# Nanobody designs against the UPF0235 protein CVT80_05070

A glutamate in a loop near the target's N terminus is the landmark of this site, met by charged, aromatic and small side chains from the binder. The target is UPF0235 protein CVT80_05070 from Alphaproteobacteria, possibly one domain of it, and the binder is a 124-residue nanobody. All structures and binding outcomes here are computed, not measured.

Target sequence: MAARPRVSAEFDPAPFLDGTPFAVRATPRAGAEALRCEPGPPPVLHVRVTAPPDAGRANAAVVALLARALGVPKTRLELLRGGSGRDKLFRVRP

Starting design: QVQLVESGGGLVQPGGSLRLSCAASGFTFGDYRMNWVRQPPGKGLEWVSAIYSDGSRTYYADSVEGRFTIIRDNDKKMVYLQMTSLKTEDTAVYYCARVPAGELILFGNGLEPEGQGTQVTVSS

Modelled complex:
């Protein structure tokens, strides 16, 4: 390899902001709130929330965490698929 | 040995400002995302803010967004919290905490203080 990636390579939200749908794998009742990007193609955002697994509270927590991590208002996040499952599809509205 | 030393706390009136400092030693500072957490009287730890290892992005709890600014200086191994428009509910012991840089973003629970903290008291 000509150069190794920087150890401090942090999560970059930019690829998720252009309106292209992206996959989210949600884990409710976790010990901490966290986001990890599994690189692609396509990338998957693994999202851990402390909320219980009932769909309403889990989905609200996932939306709140995604909004914070991506730096967008919650109202720009659109849940496209998977409202009651762990595998979800989101996009950020322009 | 890892050390995080918080300072800059004090007594301030509502609407006032303070700047907290955290001096780091004993680890490779530039490999870590840095956080501020706080413990209000009689309550558990509450996440306040985070800054990427290279300073490129910052995050804030909803309760402090627009009022607090997190800053880091990797050359001096310092992290700061500039607080403005302080409210009585900001009263707490404030701690800095480190998380290895990477693709994992940890928001709050699971961040353990390593220093003594610095007391901020907002009171008229």
């Amino acid at each position: 390899m000509a150069a190794r990636p920087r150890v401090s390579a942090e999560f970059d939200p930019a690829p998720f902001l252009d309106g292209t749908p992206f996959a989210v794998r949600a884990t409710p009742r976790a010990g901490a709130e966290a986001l990890r990007c599994e690189p692609g193609p396509p990338p998957v955002l693994h999202v851990r929330v402390t909320a219980p697994p009932d769909a309403g509270r889990a989905n609200a927590a996932v939306v709140a965490l995604l909004a914070r991590a991506l730096g967008v208002p919650k109202t720009r996040l659109e849940l496209l698929r998977g409202g009651s499952g762990r595998d979800k599809l989101f996009r950020v509205r322009p | 040995q890892v050390q995080l030393v918080e300072s800059g706390g004090g007594l301030v009136q509502p609407g006032g400002s303070l700047r907290l400092s955290c001096a780091a030693s004993g680890f490779t500072f530039g490999d870590y995302r840095m956080n501020w957490v706080r413990q209000p009287p009689g309550k558990g730890l509450e996440w306040v803010s985070a800054i990427y290892s290279d300073g490129s992005r910052t995050y804030y709890a909803d309760s402090v967004e627009g009022r607090f600014t997190i800053i880091r200086d990797n050359d001096k191994k310092m992290v700061y919290l500039q607080m403005t428009s302080l409210k009585t509910e900001d009263t707490a012991v404030y701690y800095c905490a480190r998380v290895p840089a990477g693709e994992l973003i940890l928001f709050g629970n699971g961040l353990e203080p390593e220093g003594q903290g610095t007391q901020v008291t907002v009171s008229s």

Numbering runs sequentially along each chain, without an antibody scheme. That glutamate is target Glu10, touched by binder Arg33, Tyr52, Ser53 and Ala101. The binder's long CDR3 loop pairs with the target strand at Glu33 and Leu35 and reaches the target helix bearing Leu65, Arg68 and Ala69. Each design is made from the incumbent, the best so far, and compared with it.

1. Binder Glu103, in CDR3, rests against target Cys37. Is E103V likely to hurt the interaction? Prediction: yes, it likely does, and the starting design remains the incumbent. No reliable pose emerges, so the new contacts are unknown; valine may lack the reach or charge this position needs.

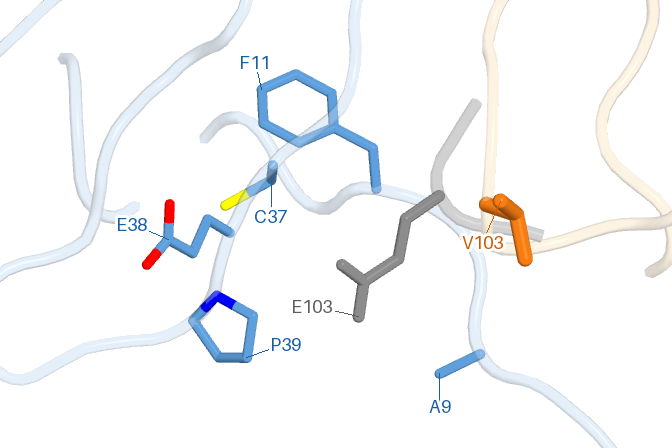
E103V near target Cys37, Glu38 and Pro39, with the old side chain gray, the new one orange and target residues blue. These views use one predicted model apiece and draw its polar contacts as dashes; the text goes by what most predictions agree on, which may be fewer bonds.

2. Binder Tyr59 lies on target Arg68 and Ala69, hydrogen-bonding to the latter's backbone, while binder Ala101 touches target Glu10. Does Y59E/A101T make the binder stick better? Prediction: no, binding worsens. The binder's placement is uncertain. Losing a ring on the helix or crowding the glutamate could be responsible.

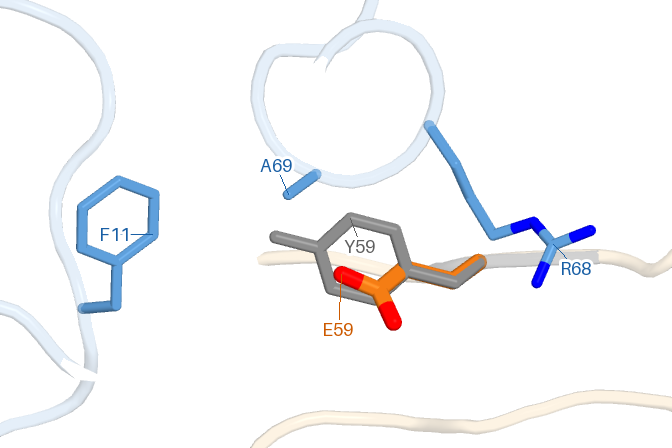
Y59E overlaid on the earlier pose, with target Phe11, Arg68 and Ala69.

3. Binder Ala101 meets target Glu10, and binder Ile105 touches target Phe11 while pairing its backbone with Leu35. Would binding be better or worse after A101N/I105Y? Prediction: worse. There is no dependable structure to inspect, but both replacements are larger and more polar, and either might fit poorly.

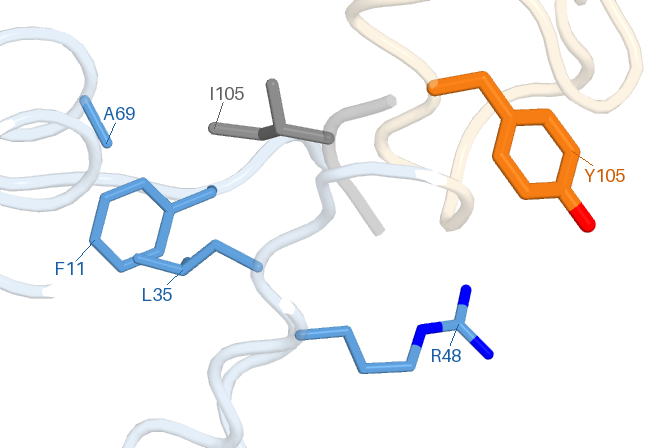
I105Y overlaid on the earlier pose, with target Phe11 and Leu35.

4. In CDR2, binder Tyr52 covers target Glu10 and Phe11 and hydrogen-bonds to the Phe11 backbone; binder Ser53 hydrogen-bonds to Glu10 through both backbone and side chain. Would Y52N/S53K be preferred over the incumbent? Prediction: no, the incumbent binds better. The new contacts are unresolved, though the missing ring and serine hydroxyl are both plausible costs.

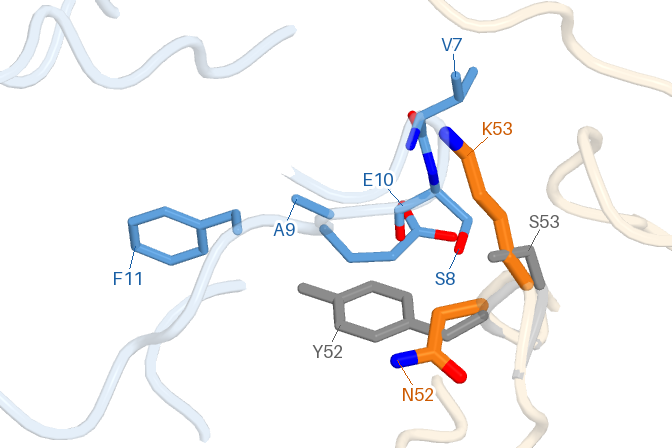
Y52N/S53K overlaid on the earlier pose, with target Val7 through Phe11.

5. Return to binder Ala101, whose methyl group touches target Glu10. Is A101H alone likely to hurt? Prediction: yes, binding weakens. The model cannot place this design with confidence. Space may be tight here, which would also fit the designs carrying threonine and asparagine.

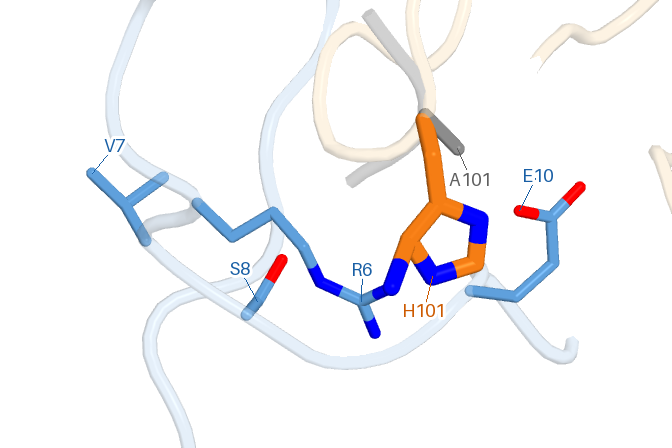
A101H with target Arg6, Val7, Ser8 and Glu10.

6. Binder Leu104 only grazes the target strand at Ala34, Leu35 and Arg36. Does L104D improve the binder's hold? Prediction: yes, greatly, and this design becomes the incumbent. Asp104 lies against target Arg36 and forms a salt bridge with target Arg48, while binder Glu103 gains one with target Arg4. A carboxylate probably suits this positive patch, where leucine has little to offer.

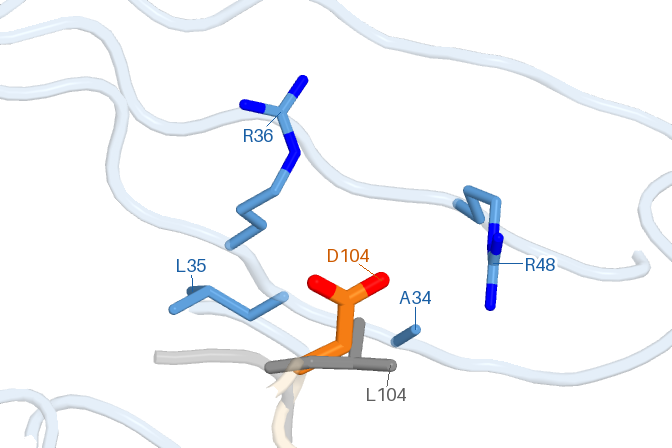
L104D with target Ala34, Leu35, Arg36 and Arg48.

7. Binder Thr28, in CDR1, has no lasting target contact, and binder Leu106 brushes target Glu33, Ala34 and Arg48. Better or worse after T28D/L106F? Prediction: better, and both mutations carry forward. Phe106 settles on target Ala32 and Ala34, while Asp28 still has no steady partner. Binder Asp104 adds contact with target Ala34 and a salt bridge to Arg36, and binder Arg33 presses against target Glu10, though the Glu103 bridge to target Arg4 disappears. A flat ring plausibly covers the small alanines well, but neither mutation is tested alone.

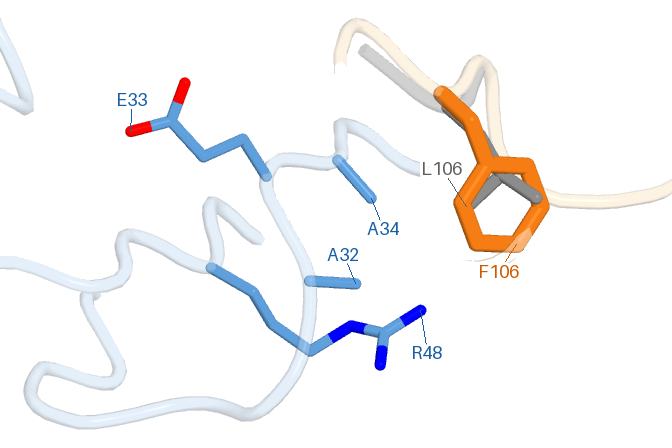
L106F with target Ala32, Glu33, Ala34 and Arg48.

8. Binder Tyr59 and Phe107 both lean on target Arg68 and Ala69; Phe107 also touches target Leu65 and pairs its backbone with Glu33. Would Y59D/F107N be preferred? Prediction: no, the incumbent binds far better. No convincing complex forms in the model. Short polar side chains probably cannot cover the helix as the rings do, although their separate effects are unknown.

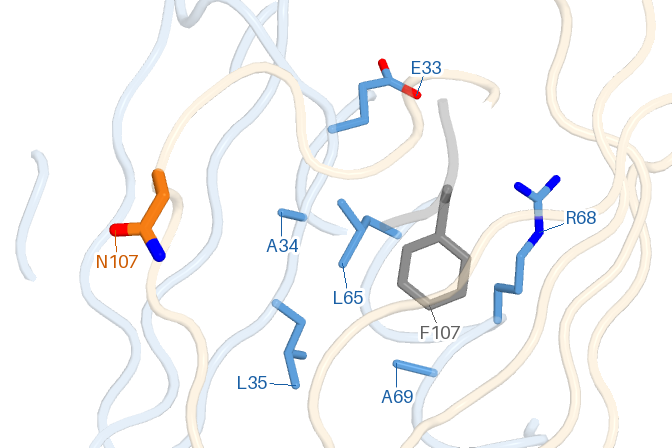
F107N overlaid on the earlier pose, with target Glu33, Leu65, Arg68 and Ala69.

9. Binder Arg33 forms a salt bridge with target Glu10, and binder Tyr52 spans target Glu10 and Phe11. Is R33S/Y52W likely to harm the interaction? Prediction: yes, severely. The pose is left in doubt. Serine cannot supply the positive charge, and tryptophan may be too bulky; either could explain the loss.

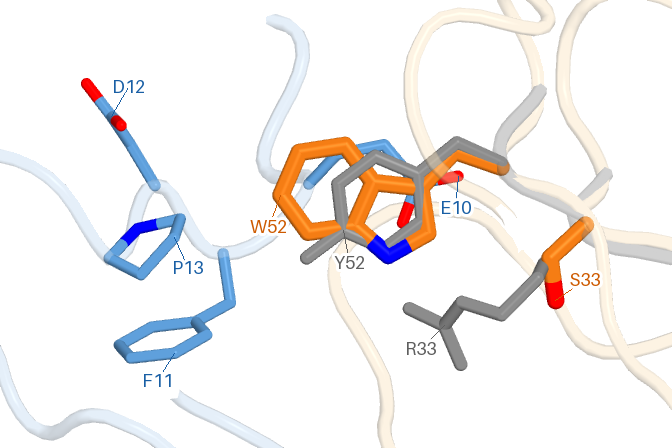
R33S/Y52W overlaid on the earlier pose, with target Glu10 through Pro13.

10. Now take binder Tyr52 by itself, over target Glu10 and Phe11. Does Y52N make the binder stick better? Prediction: no, binding is much worse. No trustworthy contacts can be read, but asparagine may offer too little surface to replace a ring against this loop.

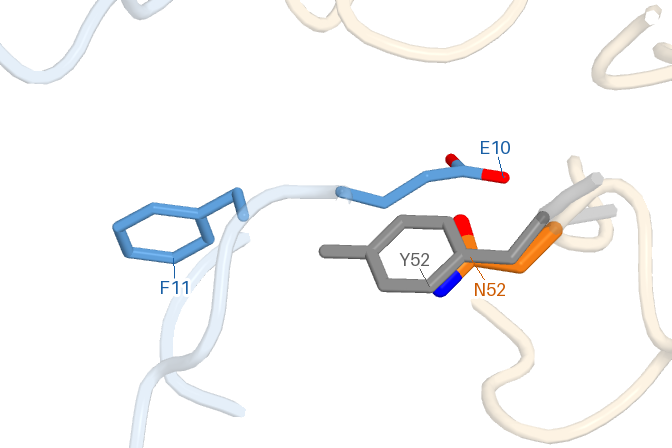
Y52N with target Glu10 and Phe11.

11. Binder Arg57, in CDR2, lies along target Pro13. Would the binder do better or worse after R57A? Prediction: far worse. The design finds no well-defined position. Alanine presumably cannot reach the proline, though that contact alone hardly explains so large an effect.

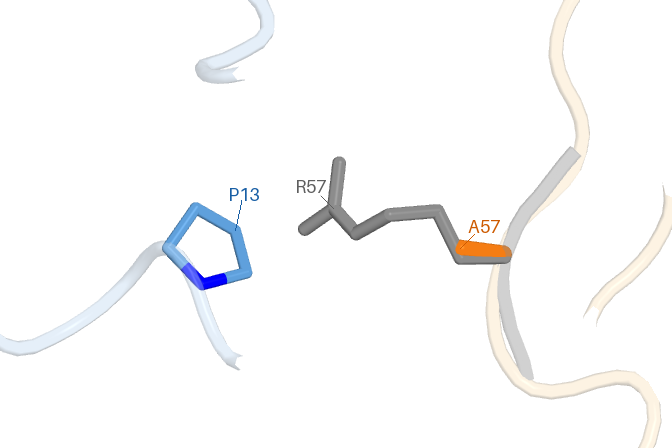
R57A overlaid on the earlier pose, with target Pro13.

12. Binder Asn109, late in CDR3, skims target Gly31, Ala32 and Glu33. Would N109G be preferred for engaging the target? Prediction: yes, it binds far better and becomes the incumbent. Gly109 itself only brushes target Gly31 and Ala32. However, binder Gly108 gains a backbone-to-backbone hydrogen bond with target Glu33, and the backbone of binder Tyr60 bonds to target Arg68. Glycine's conformational freedom may let the loop extend its pairing with the strand.

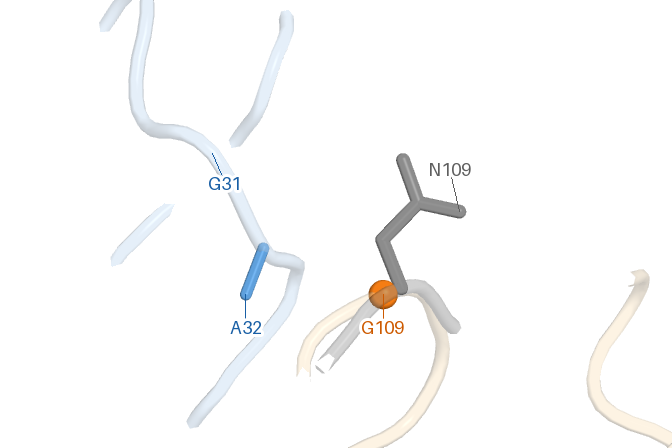
N109G with target Gly31 and Ala32.

13. Binder Phe106 covers target Ala32 and Ala34. Would you expect F106R to hurt? Prediction: yes, badly. Arg106 makes only glancing contact with target Glu33 and Ala34, with no salt bridge. The alanines seem to favor a nonpolar partner, and nearby target Arg48 may repel the added charge.

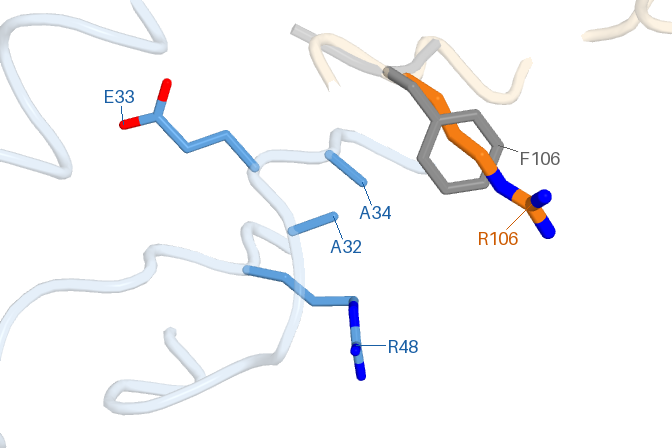
F106R with target Ala32, Glu33, Ala34 and Arg48.

14. The ring of binder Phe107 nestles against target Leu65, Arg68 and Ala69. In your view, does F107Y strengthen binding? Prediction: no, it weakens it greatly. Without a credible pose we can only infer why: the added hydroxyl may find neither room nor a hydrogen-bond partner against the helix.

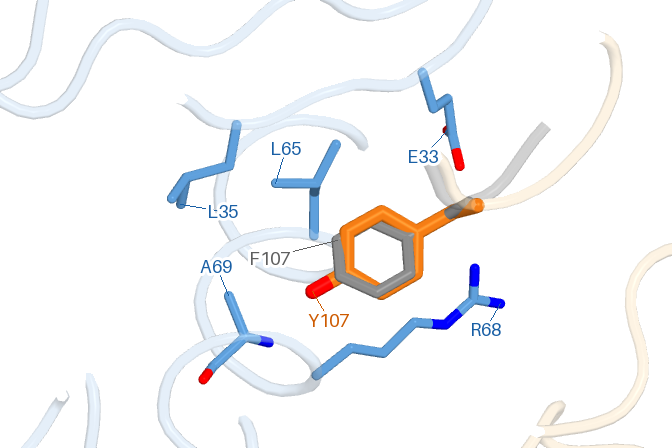
F107Y with target Leu35, Leu65, Arg68 and Ala69.

15. Binder Ala101 and Ile105 touch target Glu10 and Phe11, respectively. Is binding better or worse after A101Q/I105F? Prediction: much worse. The arrangement of the chains is unclear. Both mutations add bulk, as do the earlier replacements at these positions, so crowding at either is a reasonable guess.

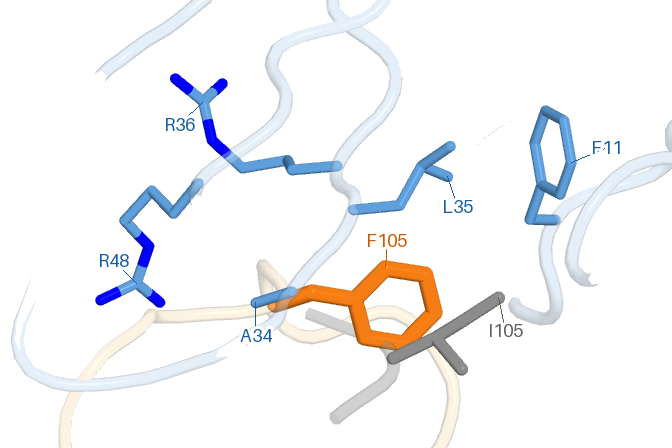
I105F overlaid on the earlier pose, with target Phe11, Leu35 and Arg36.

16. Binder Ile105 and Phe107 pair with the target strand, their side chains meeting target Phe11 and the helix, respectively. Would I105L/F107T be chosen over the incumbent? Prediction: no, the incumbent binds far better. No secure pose results. Removing the ring is a likely cost, but leucine's different branching may also matter.

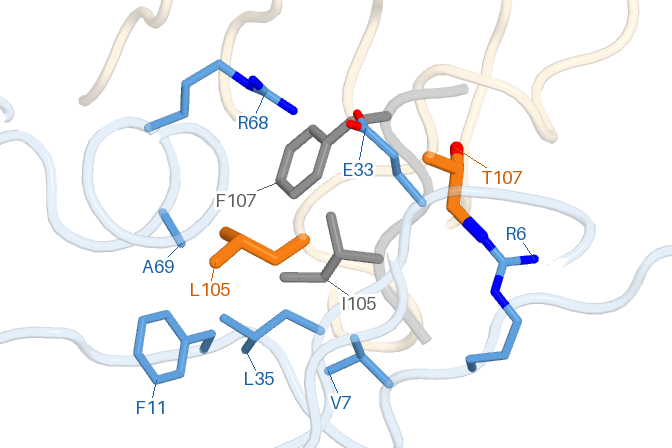
I105L/F107T with target Phe11, Glu33, Leu35, Arg68 and Ala69.

17. Binder Arg33 pairs with target Glu10, while binder Tyr59 sits on target Arg68 and Ala69. Is R33K/Y59G likely to damage the interaction? Prediction: yes, heavily. The new interface cannot be described reliably. Lysine keeps the charge without arginine's flat, forked tip, and glycine removes a whole side chain, so either may be at fault.

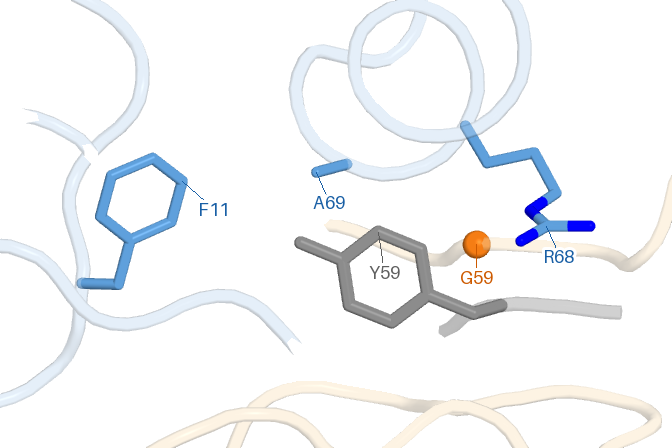
Y59G with target Phe11, Arg68 and Ala69.

18. Consider binder Arg33 alone, lying against target Glu10 in a salt bridge. Does R33H help the binder stick? Prediction: no, binding is far worse. The model settles on no firm placement. Histidine is shorter and mostly neutral, so it probably cannot maintain the bridge.

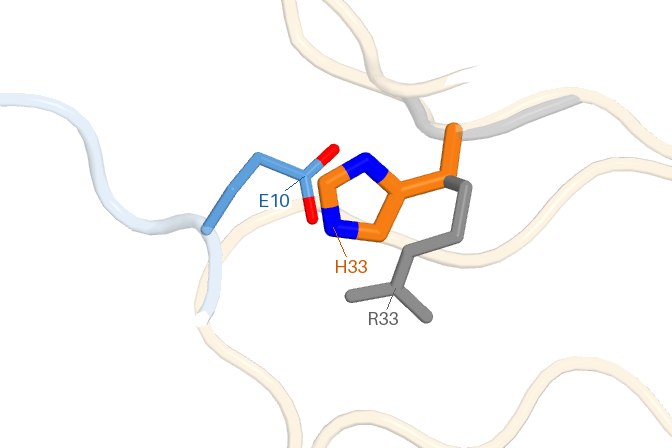
R33H overlaid on the earlier pose, with target Glu10.

19. Binder Tyr52 contacts target Glu10 and Phe11 and hydrogen-bonds to the Phe11 backbone. Would binding be better or worse after Y52H? Prediction: neither, it should be similar, and the incumbent stays. His52 still rests on target Glu10, but the Phe11 contacts vanish, as does the hydrogen bond from binder Tyr59 to target Ala69. Given the asparagine result, a ring against Glu10 may matter more than those lost contacts.

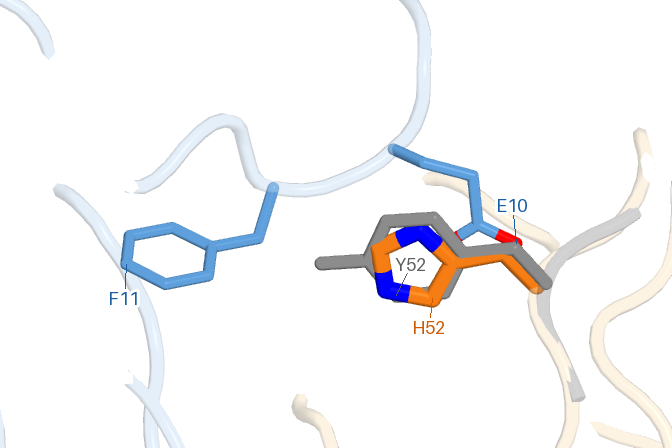
Y52H with target Glu10 and Phe11.

The best design overall is design 12, which carries T28D/L104D/L106F/N109G and is predicted to bind far better than the start. Its confidently modelled interface also includes salt bridges from binder Asp31 to target Arg6 and from binder Asp62 to target Arg68.

Final design: QVQLVESGGGLVQPGGSLRLSCAASGFDFGDYRMNWVRQPPGKGLEWVSAIYSDGSRTYYADSVEGRFTIIRDNDKKMVYLQMTSLKTEDTAVYYCARVPAGEDIFFGGGLEPEGQGTQVTVSS

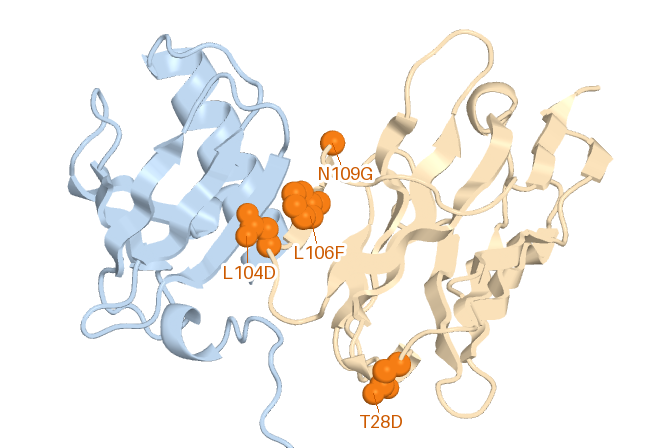
The whole final complex, with the target pale blue, the binder pale orange and side chains that differ from the start as orange spheres.

What, then, does this target want from a binder? Around target Glu10, the predictions favor arginine at binder position 33, a ring such as tyrosine or histidine at 52 and a small alanine at 101, with binder Ser53 supplying hydrogen bonds and Arg57 reaching target Pro13. Against the target helix they favor phenylalanine at 107, accompanied by binder Tyr59 and the untested Trp47.

Along the target strand, they favor a CDR3 with glutamate retained at 103, aspartate at 104 facing target Arg36 and Arg48, isoleucine at 105, phenylalanine at 106 over the alanines, and glycine at 109. Support for binder Ser53, Tyr59 and Ile105, and for phenylalanine over leucine at 106, comes only from paired mutations. The predictions argue against adding bulk at 101, trimming 57 to alanine, placing a positive charge at 106, giving up the salt bridge at 33 or the ring at 52, and adding even a hydroxyl at 107.